Mutating a nanobody against a Tsi6 domain-containing protein

The target is a Tsi6 domain-containing protein from Agarivorans.

Target sequence: MNYSKLSASSGLALVEFSKKNISSIEEAIYDSILAQLTFISDEAKQGRNPRTSLPKGKTFTYGVLASRNFASPEELKLKGLLDEVTSHLYPEDYQ

Starting nanobody, numbered sequentially along the chain: DVQLQASGGGSVQAGGSLRLSCVASQNTASFLLIGWYRQVPGSQRERVALIVLSELIYAGSVEGRFTISRDNAKNSIYLQMNNLKPEDSAVYYCRAINRNVYWGQGTQVTVSS

All structures and binding changes described here are computed predictions rather than experimental observations.

Candidate 1 mutates the nanobody's Ile97 to Thr in CDR3, where the isoleucine packs against target Leu34 and Thr38. The modelled interaction gets stronger, and this candidate becomes the template for further mutation. Thr97 keeps only the Thr38 contact, while nanobody Leu33 now meets Leu34. In the framework, Gln44 reaches target Glu26 and the Glu27 backbone, and Arg47 loses its hydrogen bond to the target's Lys19 backbone. The gain may reflect this resettling more than the threonine's own contacts.

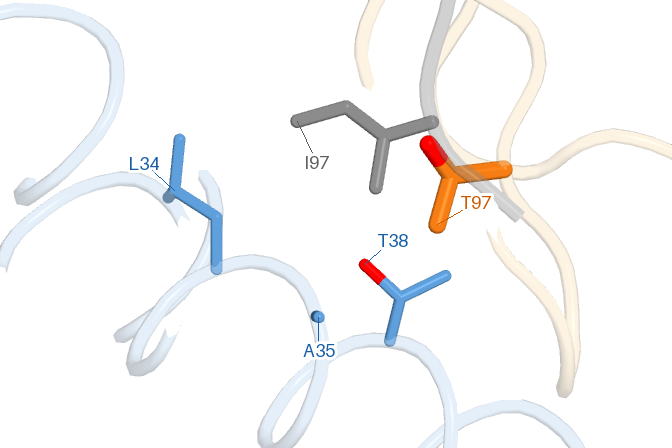
Ile97 to Thr near target Leu34, Ala35 and Thr38, with the old side chain gray, the new one orange and target residues blue. Each close-up shows one of several predicted models, with close polar atoms joined by dashes; some don't hold up in repeat predictions, and the text doesn't count them.

Candidate 2 combines Ser30 to Arg in CDR1 with Arg99 to Gly in CDR3. Ser30 has no lasting target contact. Arg99 lies against target Phe39, hydrogen bonds through its backbone to Asp42 and pairs with Glu43, but sits near the positive Arg48. The pair is predicted to boost binding, and both mutations enter the template. Arg30 makes no lasting contact either, while the Gly99 backbone bonds to target Thr38. Nanobody Arg45 gains a salt bridge to target Glu27, Arg47 trades a bond to target Phe17 for one to Lys19, and Gln44 loses its new contacts. Relief of charge repulsion may help, though neither mutation is tested alone.

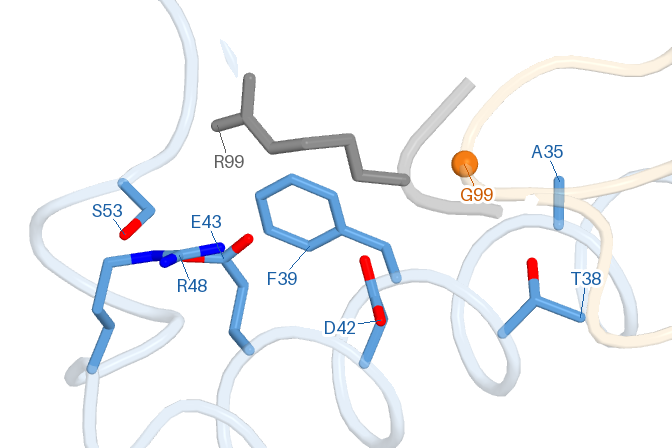
Arg99 to Gly, with target Thr38, Phe39, Asp42, Glu43 and Arg48.

Candidate 3 changes Leu53 to Arg in CDR2 and Gly99 to Tyr. The leucine rests on target Gly11 and Leu14, and the glycine provides the backbone bond to Thr38. This is a far poorer predicted binder, so the template stays. No reliable binding arrangement emerges. A charged arginine plausibly suits that nonpolar patch badly, but the tyrosine may contribute.

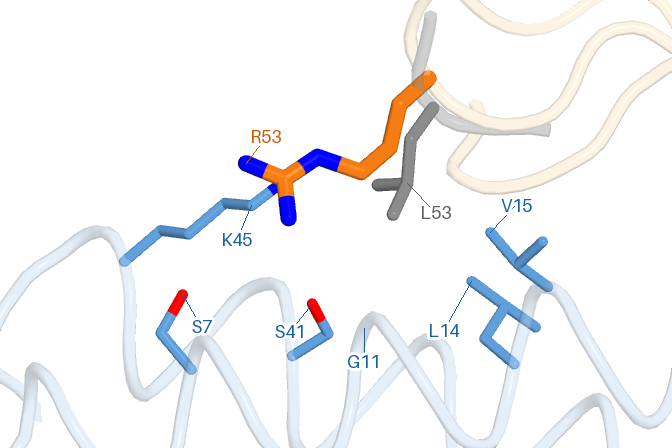
Leu53 to Arg, overlaid on the template's pose, near target Gly11, Leu14 and Val15.

Candidate 4 mutates Asn98 to Ser, at a CDR3 position that only grazes target Thr38 and Asp42. Predicted binding is essentially unchanged, and the template keeps Asn98. Serine brushes the same residues, suggesting that neither small polar side chain contributes much.

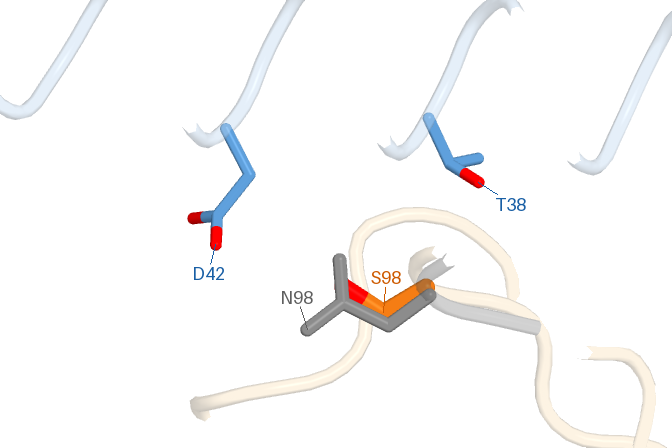
Asn98 to Ser beside target Thr38 and Asp42.

Candidate 5 pairs Leu32 to His in CDR1 with Asn98 to Met. Leu32 packs against target Thr38, Ser41 and Asp42, next to the light contacts of Asn98. It underperforms badly in silico and is dropped. The model cannot place it with confidence. A polar ring may be a poor substitute for leucine's branched hydrocarbon, although the two effects cannot be separated.

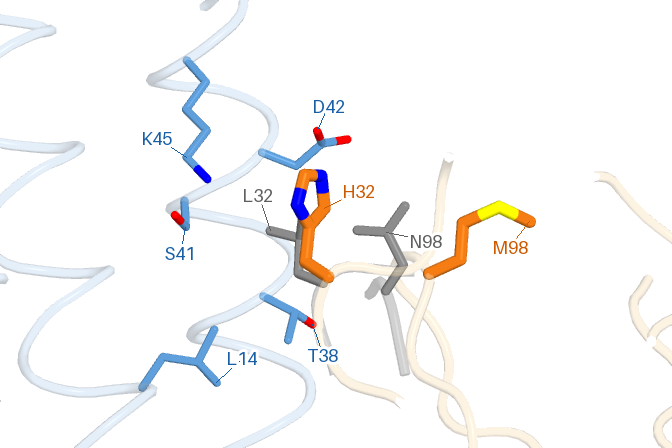
Leu32 to His and Asn98 to Met, overlaid on the template's pose, near target Thr38, Ser41 and Asp42.

Candidate 6 carries Leu32 to Arg and Leu53 to Gly. These leucines cover the target around Thr38 and Leu14, respectively. The modelled interaction gets much weaker, and neither mutation is kept. Again there is no dependable pose. Arginine could in principle pair with target Asp42, but removing nonpolar packing from both loops probably costs more than such a pairing could return.

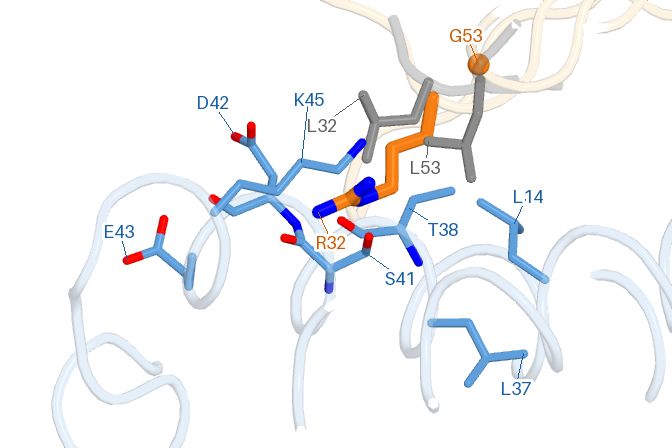
Leu32 to Arg and Leu53 to Gly, overlaid on the template's pose, near target Leu14, Thr38 and Asp42.

Candidate 7 mutates Thr97 to Ile and Asn98 to Leu. Thr97 currently touches target Ala35 and Thr38, while Asn98 skims Thr38 and Asp42. It outperforms the template in silico and replaces it. Ile97 extends the packing to target Leu34, and Leu98 settles against Thr38 and Asp42. Fuller nonpolar coverage of this helix is a likely reason. Since threonine was favored in candidate 1, the gain could come from Leu98, or the preference at 97 could depend on its neighbors.

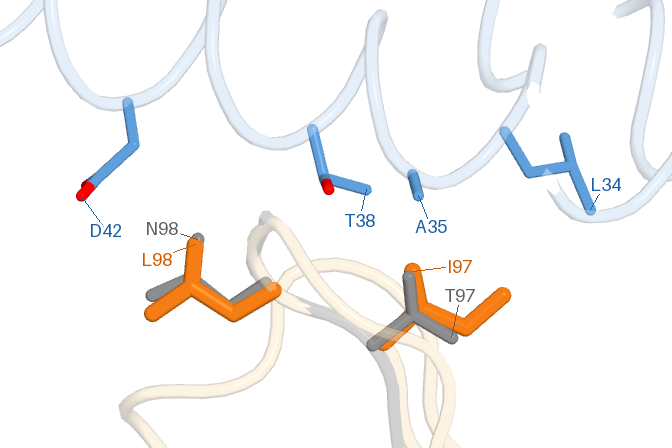
Thr97 to Ile and Asn98 to Leu against target Leu34, Ala35, Thr38 and Asp42.

Candidate 8 changes Arg95 to Leu and Val101 to Phe, both in CDR3. Arg95 forms a salt bridge with target Asp31, and Val101 packs against the same residue. The mutations are predicted to diminish binding sharply and are discarded. The nanobody adopts a different pose, with Leu95 grazing target Ala28 and Phe101 lying on Ala28, Ile29, Ser32 and Leu65. Losing the charge pair may release the original arrangement, and the bulky ring may encourage the move.

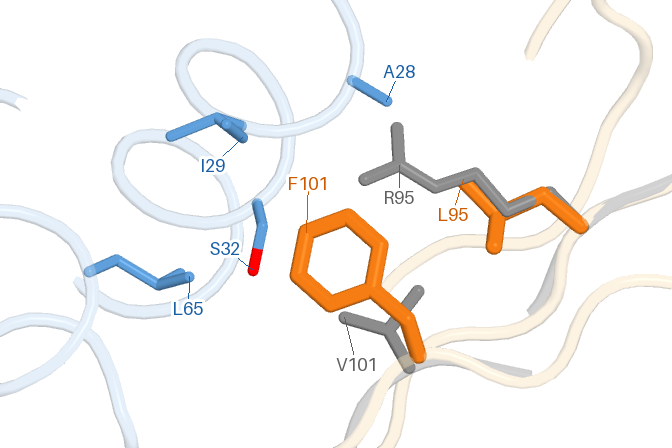
Arg95 to Leu and Val101 to Phe, with the template laid onto the new pose, near target Ala28, Ile29, Ser32 and Leu65.

Candidate 9 combines Leu33 to Asp in CDR1 with Gly99 to Gln. Leu33 lightly touches target Leu14, Ser18 and Leu34, and Gly99 bonds to Thr38. The result is a much poorer predicted binder, leaving the template unchanged. Asp33 grazes Leu14 and Ser18, and Gln99 brushes Phe39 without the backbone bond. Nanobody Val52 also loses its packing on target Ser18, as does Leu98 on Thr38 and Asp42. A charge near the target's leucines and a side chain at 99 could each disturb the fit.

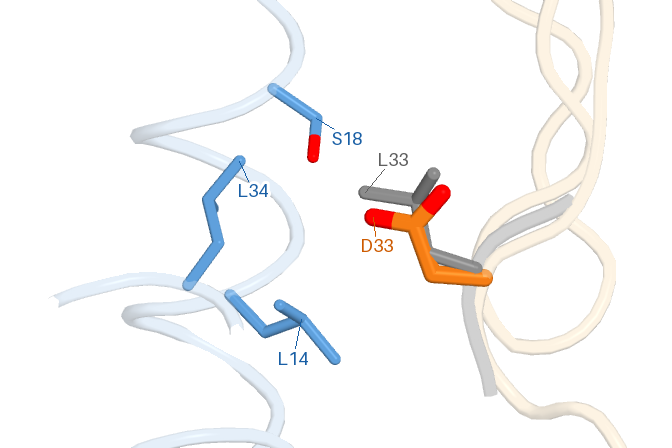
Leu33 to Asp near target Leu14, Ser18 and Leu34.

Candidate 10 mutates Gly99 to Tyr alone, at the position whose backbone bonds to target Thr38. The modelled interaction gets weaker, so glycine stays. Tyr99 preserves that bond and adds packing on target Phe39, but nanobody Leu32 loses Ser41 and Leu98 loses Thr38. Accommodating the ring seems to come at its neighbors' expense. The loss is smaller than in candidate 3, which hints that Arg53 added to the damage there, though that template differed.

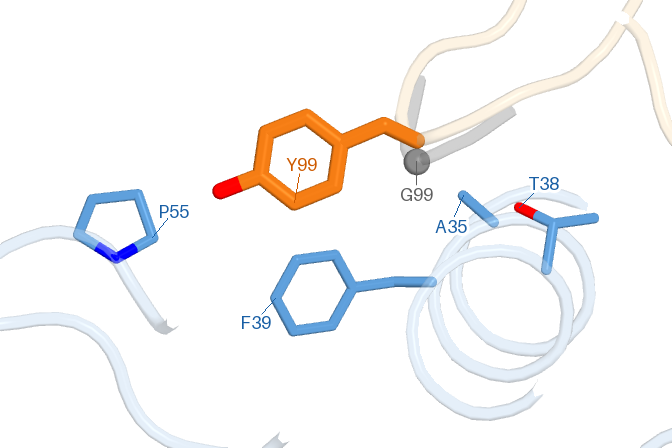
Gly99 to Tyr near target Ala35, Thr38 and Phe39.

Candidate 11 changes Arg95 to Lys, replacing the salt bridge partner of target Asp31. It is a better predicted binder and becomes the template. Lys95 keeps the salt bridge, while nanobody Leu32 loses contact with target Ser41. The contacts do not explain the gain, although lysine's smaller charged tip may fit more easily.

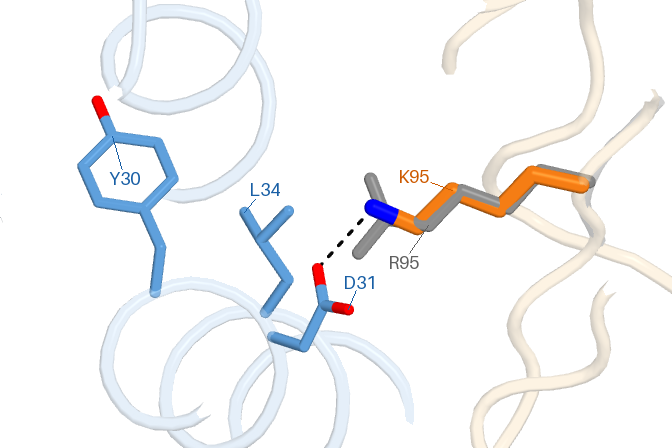
Arg95 to Lys beside target Tyr30, Asp31 and Leu34.

Candidate 12 mutates Leu32 to Phe, where the leucine now packs on target Thr38 and Asp42. It underperforms by a wide margin in silico, and Leu32 is retained. Phe32 keeps those contacts and also reaches target Leu14 and Ser41, so touching more of the target is no guarantee of improvement. Both side chains are nonpolar, which suggests that the ring's size or shape is the problem.

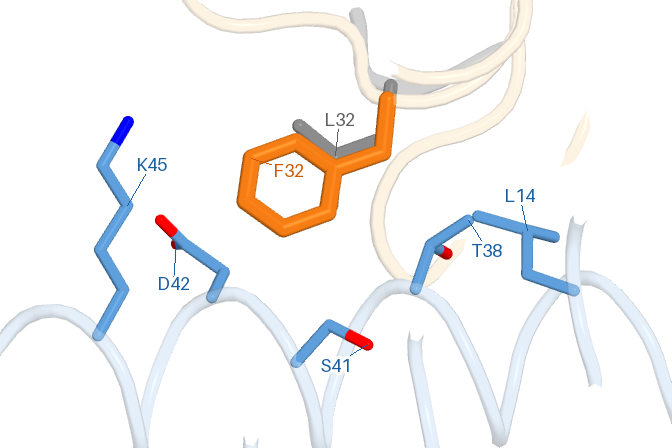
Leu32 to Phe among target Leu14, Thr38, Ser41 and Asp42.

Candidate 13 pairs Leu32 to Tyr with Val101 to Ala. The leucine sits on target Thr38 and Asp42, and the valine on Asp31. The modelled interaction becomes far weaker, and the template stands. Tyr32 packs on Thr38, Ser41 and Asp42 and hydrogen bonds to Asp42, which nanobody Leu98 no longer packs against. Ala101 only skims Asp31 and Ala35. The ring may share phenylalanine's difficulty, with thinner packing at 101 a possible further cost.

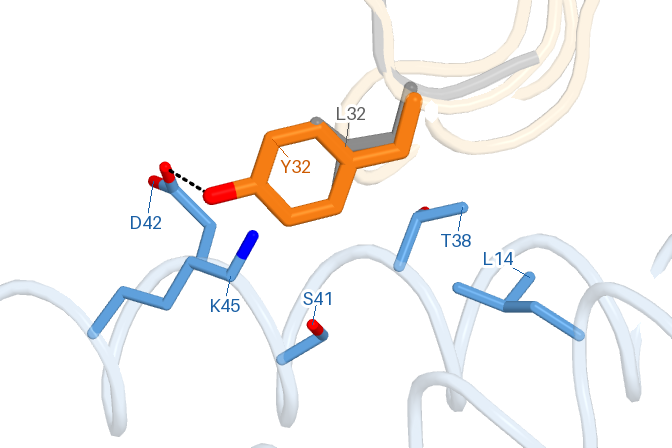
Leu32 to Tyr near target Thr38, Ser41 and Asp42.

Candidate 14 carries Val52 to Ala in CDR2 and Gly99 to Val. Val52 nestles against target Leu14, Val15 and Ser18, while Gly99 bonds to Thr38. Together they are predicted to diminish binding greatly, and both are set aside. The pose shifts, leaving Ala52 grazing Leu14 and Thr38, and Val99 grazing target Pro55 and Lys58. The nanobody's Arg45 salt bridge to Glu27 and Ile97 packing on Thr38 disappear. Less bulk at 52 and more at 99 could both unseat it.

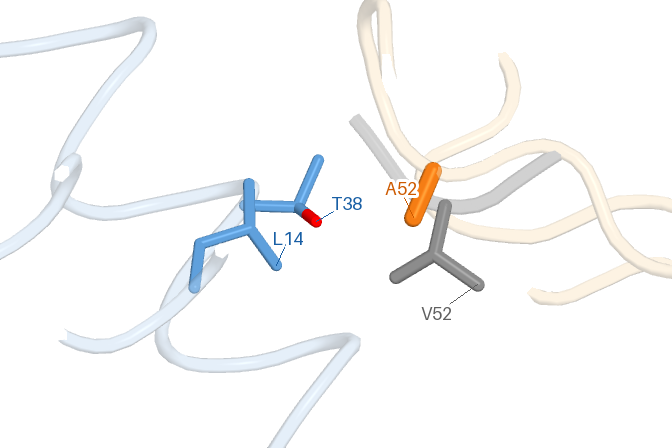
Val52 to Ala, with the template laid onto the new pose, near target Leu14 and Thr38.

Candidate 15 mutates Asn100 to Thr in CDR3, where the asparagine just brushes target Ala35. It performs about the same in silico, so Asn100 remains. Threonine makes the same faint contact, as might be expected at the edge of an interface.

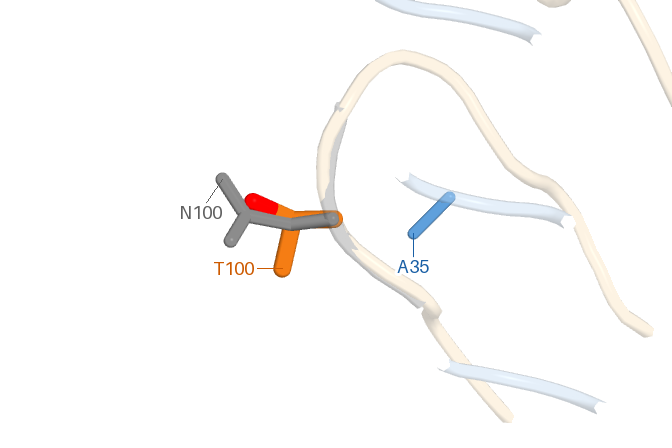
Asn100 to Thr near target Ala35.

Candidate 16 combines Glu55 to Ser in CDR2 with Gly99 to Ser. Glu55 lightly touches target Val15 and Lys19, and Gly99 has its bond to Thr38. This candidate is a far poorer predicted binder and is not carried forward. In a shifted pose, Ser55 grazes Val15, Ser99 skims Ala35, Thr38 and Phe39 without the backbone bond, and nanobody Leu53 leaves target Leu14. The loop may need glycine's backbone freedom, though the lost negative charge could also matter.

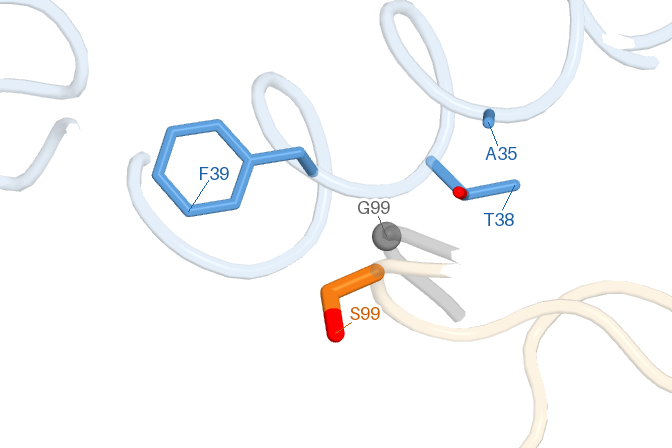
Gly99 to Ser near target Ala35, Thr38 and Phe39.

Candidate 17 changes Leu53 to Ile and Val101 to Asn. Leu53 covers target Gly11 and Leu14, and Val101 lies against Asp31. The modelled interaction weakens drastically, so the template is kept. No trustworthy pose is found. Isoleucine branches closer to the backbone than leucine, and asparagine makes a nonpolar position polar, so either might spoil the packing.

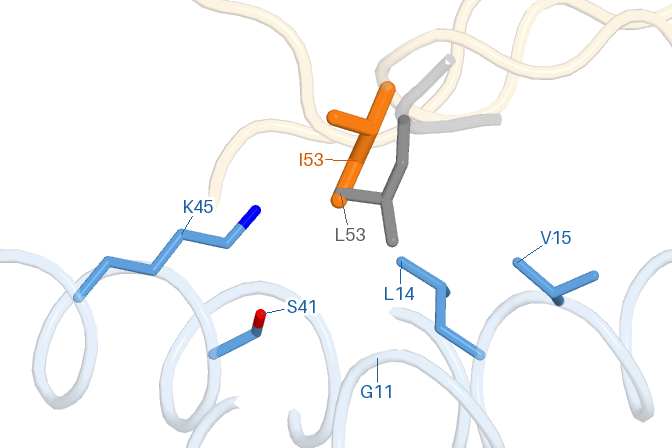
Leu53 to Ile, overlaid on the template's pose, near target Gly11, Leu14 and Val15.

Candidate 18 mutates Val52 to Tyr and Ile57 to Gln, both in CDR2. Val52 contacts target Leu14, Val15 and Ser18, and Ile57 packs on Ser18 and Lys19. It underperforms heavily in silico and is rejected. Its placement on the target is uncertain. Tyrosine may be too large for valine's space, while glutamine offers less nonpolar surface than isoleucine.

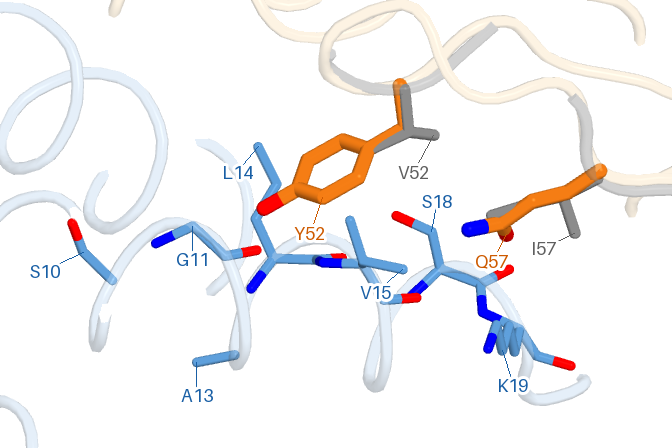
Val52 to Tyr and Ile57 to Gln, overlaid on the template's pose, near target Leu14, Val15, Ser18 and Lys19.

Candidate 19 changes Glu55 to Leu, at a position only lightly in touch with target Val15 and Lys19. The mutation is predicted to diminish binding severely, and the template keeps Glu55. Leu55 makes no persistent target contact. Such faint original contacts do not explain so large a loss. Glutamate might offer longer-range attraction to Lys19 or support the loop's shape, either of which would also fit candidate 16.

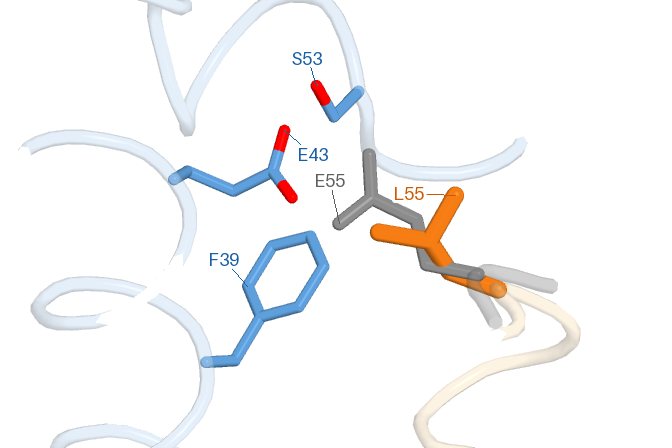
Glu55 to Leu, with the template laid onto the new pose, near target Phe39, Glu43 and Ser53.

The best design overall is candidate 11, a far better predicted binder than the starting nanobody, with a confidently modelled interface. It carries Ser30 to Arg, Arg95 to Lys, Asn98 to Leu and Arg99 to Gly, with position 97 back at its original isoleucine.

Final sequence: DVQLQASGGGSVQAGGSLRLSCVASQNTARFLLIGWYRQVPGSQRERVALIVLSELIYAGSVEGRFTISRDNAKNSIYLQMNNLKPEDSAVYYCKAILGNVYWGQGTQVTVSS

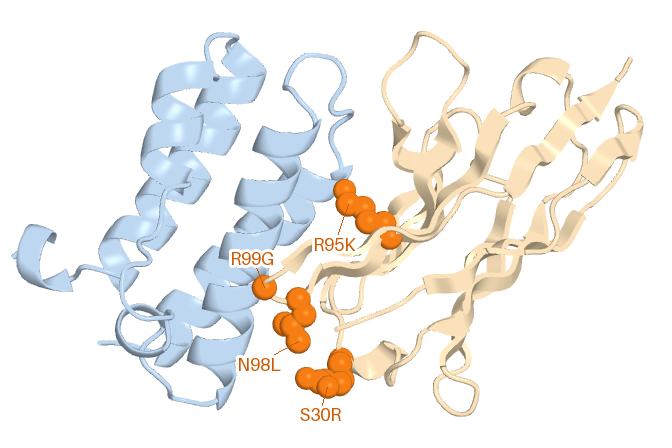
The final complex, with the target pale blue, the nanobody pale orange and side chains that differ from the start as orange spheres.

For this target, the predictions favor nonpolar side chains of moderate size on two helical patches. The nanobody's Val52, Leu53 and Ile57 cover the target stretch from Gly11 to Lys19, while Leu32, Ile97 and Leu98 cover the face from Leu34 to Asp42. Threonine is also workable at 97. Glycine is preferred at 99, where the backbone bonds to target Thr38.

Polar contacts complete the modelled interface. Target Asp31 is best met by a positive charge at 95, preferably lysine, with Val101 packed alongside. In the framework, Arg45 pairs with target Glu27, Arg47 bonds to the backbone of Ser18 and Lys19, and Gln44 bonds to that of Ser23, although none of these framework positions was varied.

The predictions argue most directly against phenylalanine at nanobody position 32, tyrosine at 99 and leucine in place of Glu55. Paired mutations also caution against other rings or a charge at 32, aspartate at 33, losing the charge at 95, and replacing the aliphatic residues at 52, 53, 57 and 101. Position 100 tolerates a small polar swap. Overall, the model favors side chains that fit closely and leave their neighbors in place over larger ones that simply reach more of the target.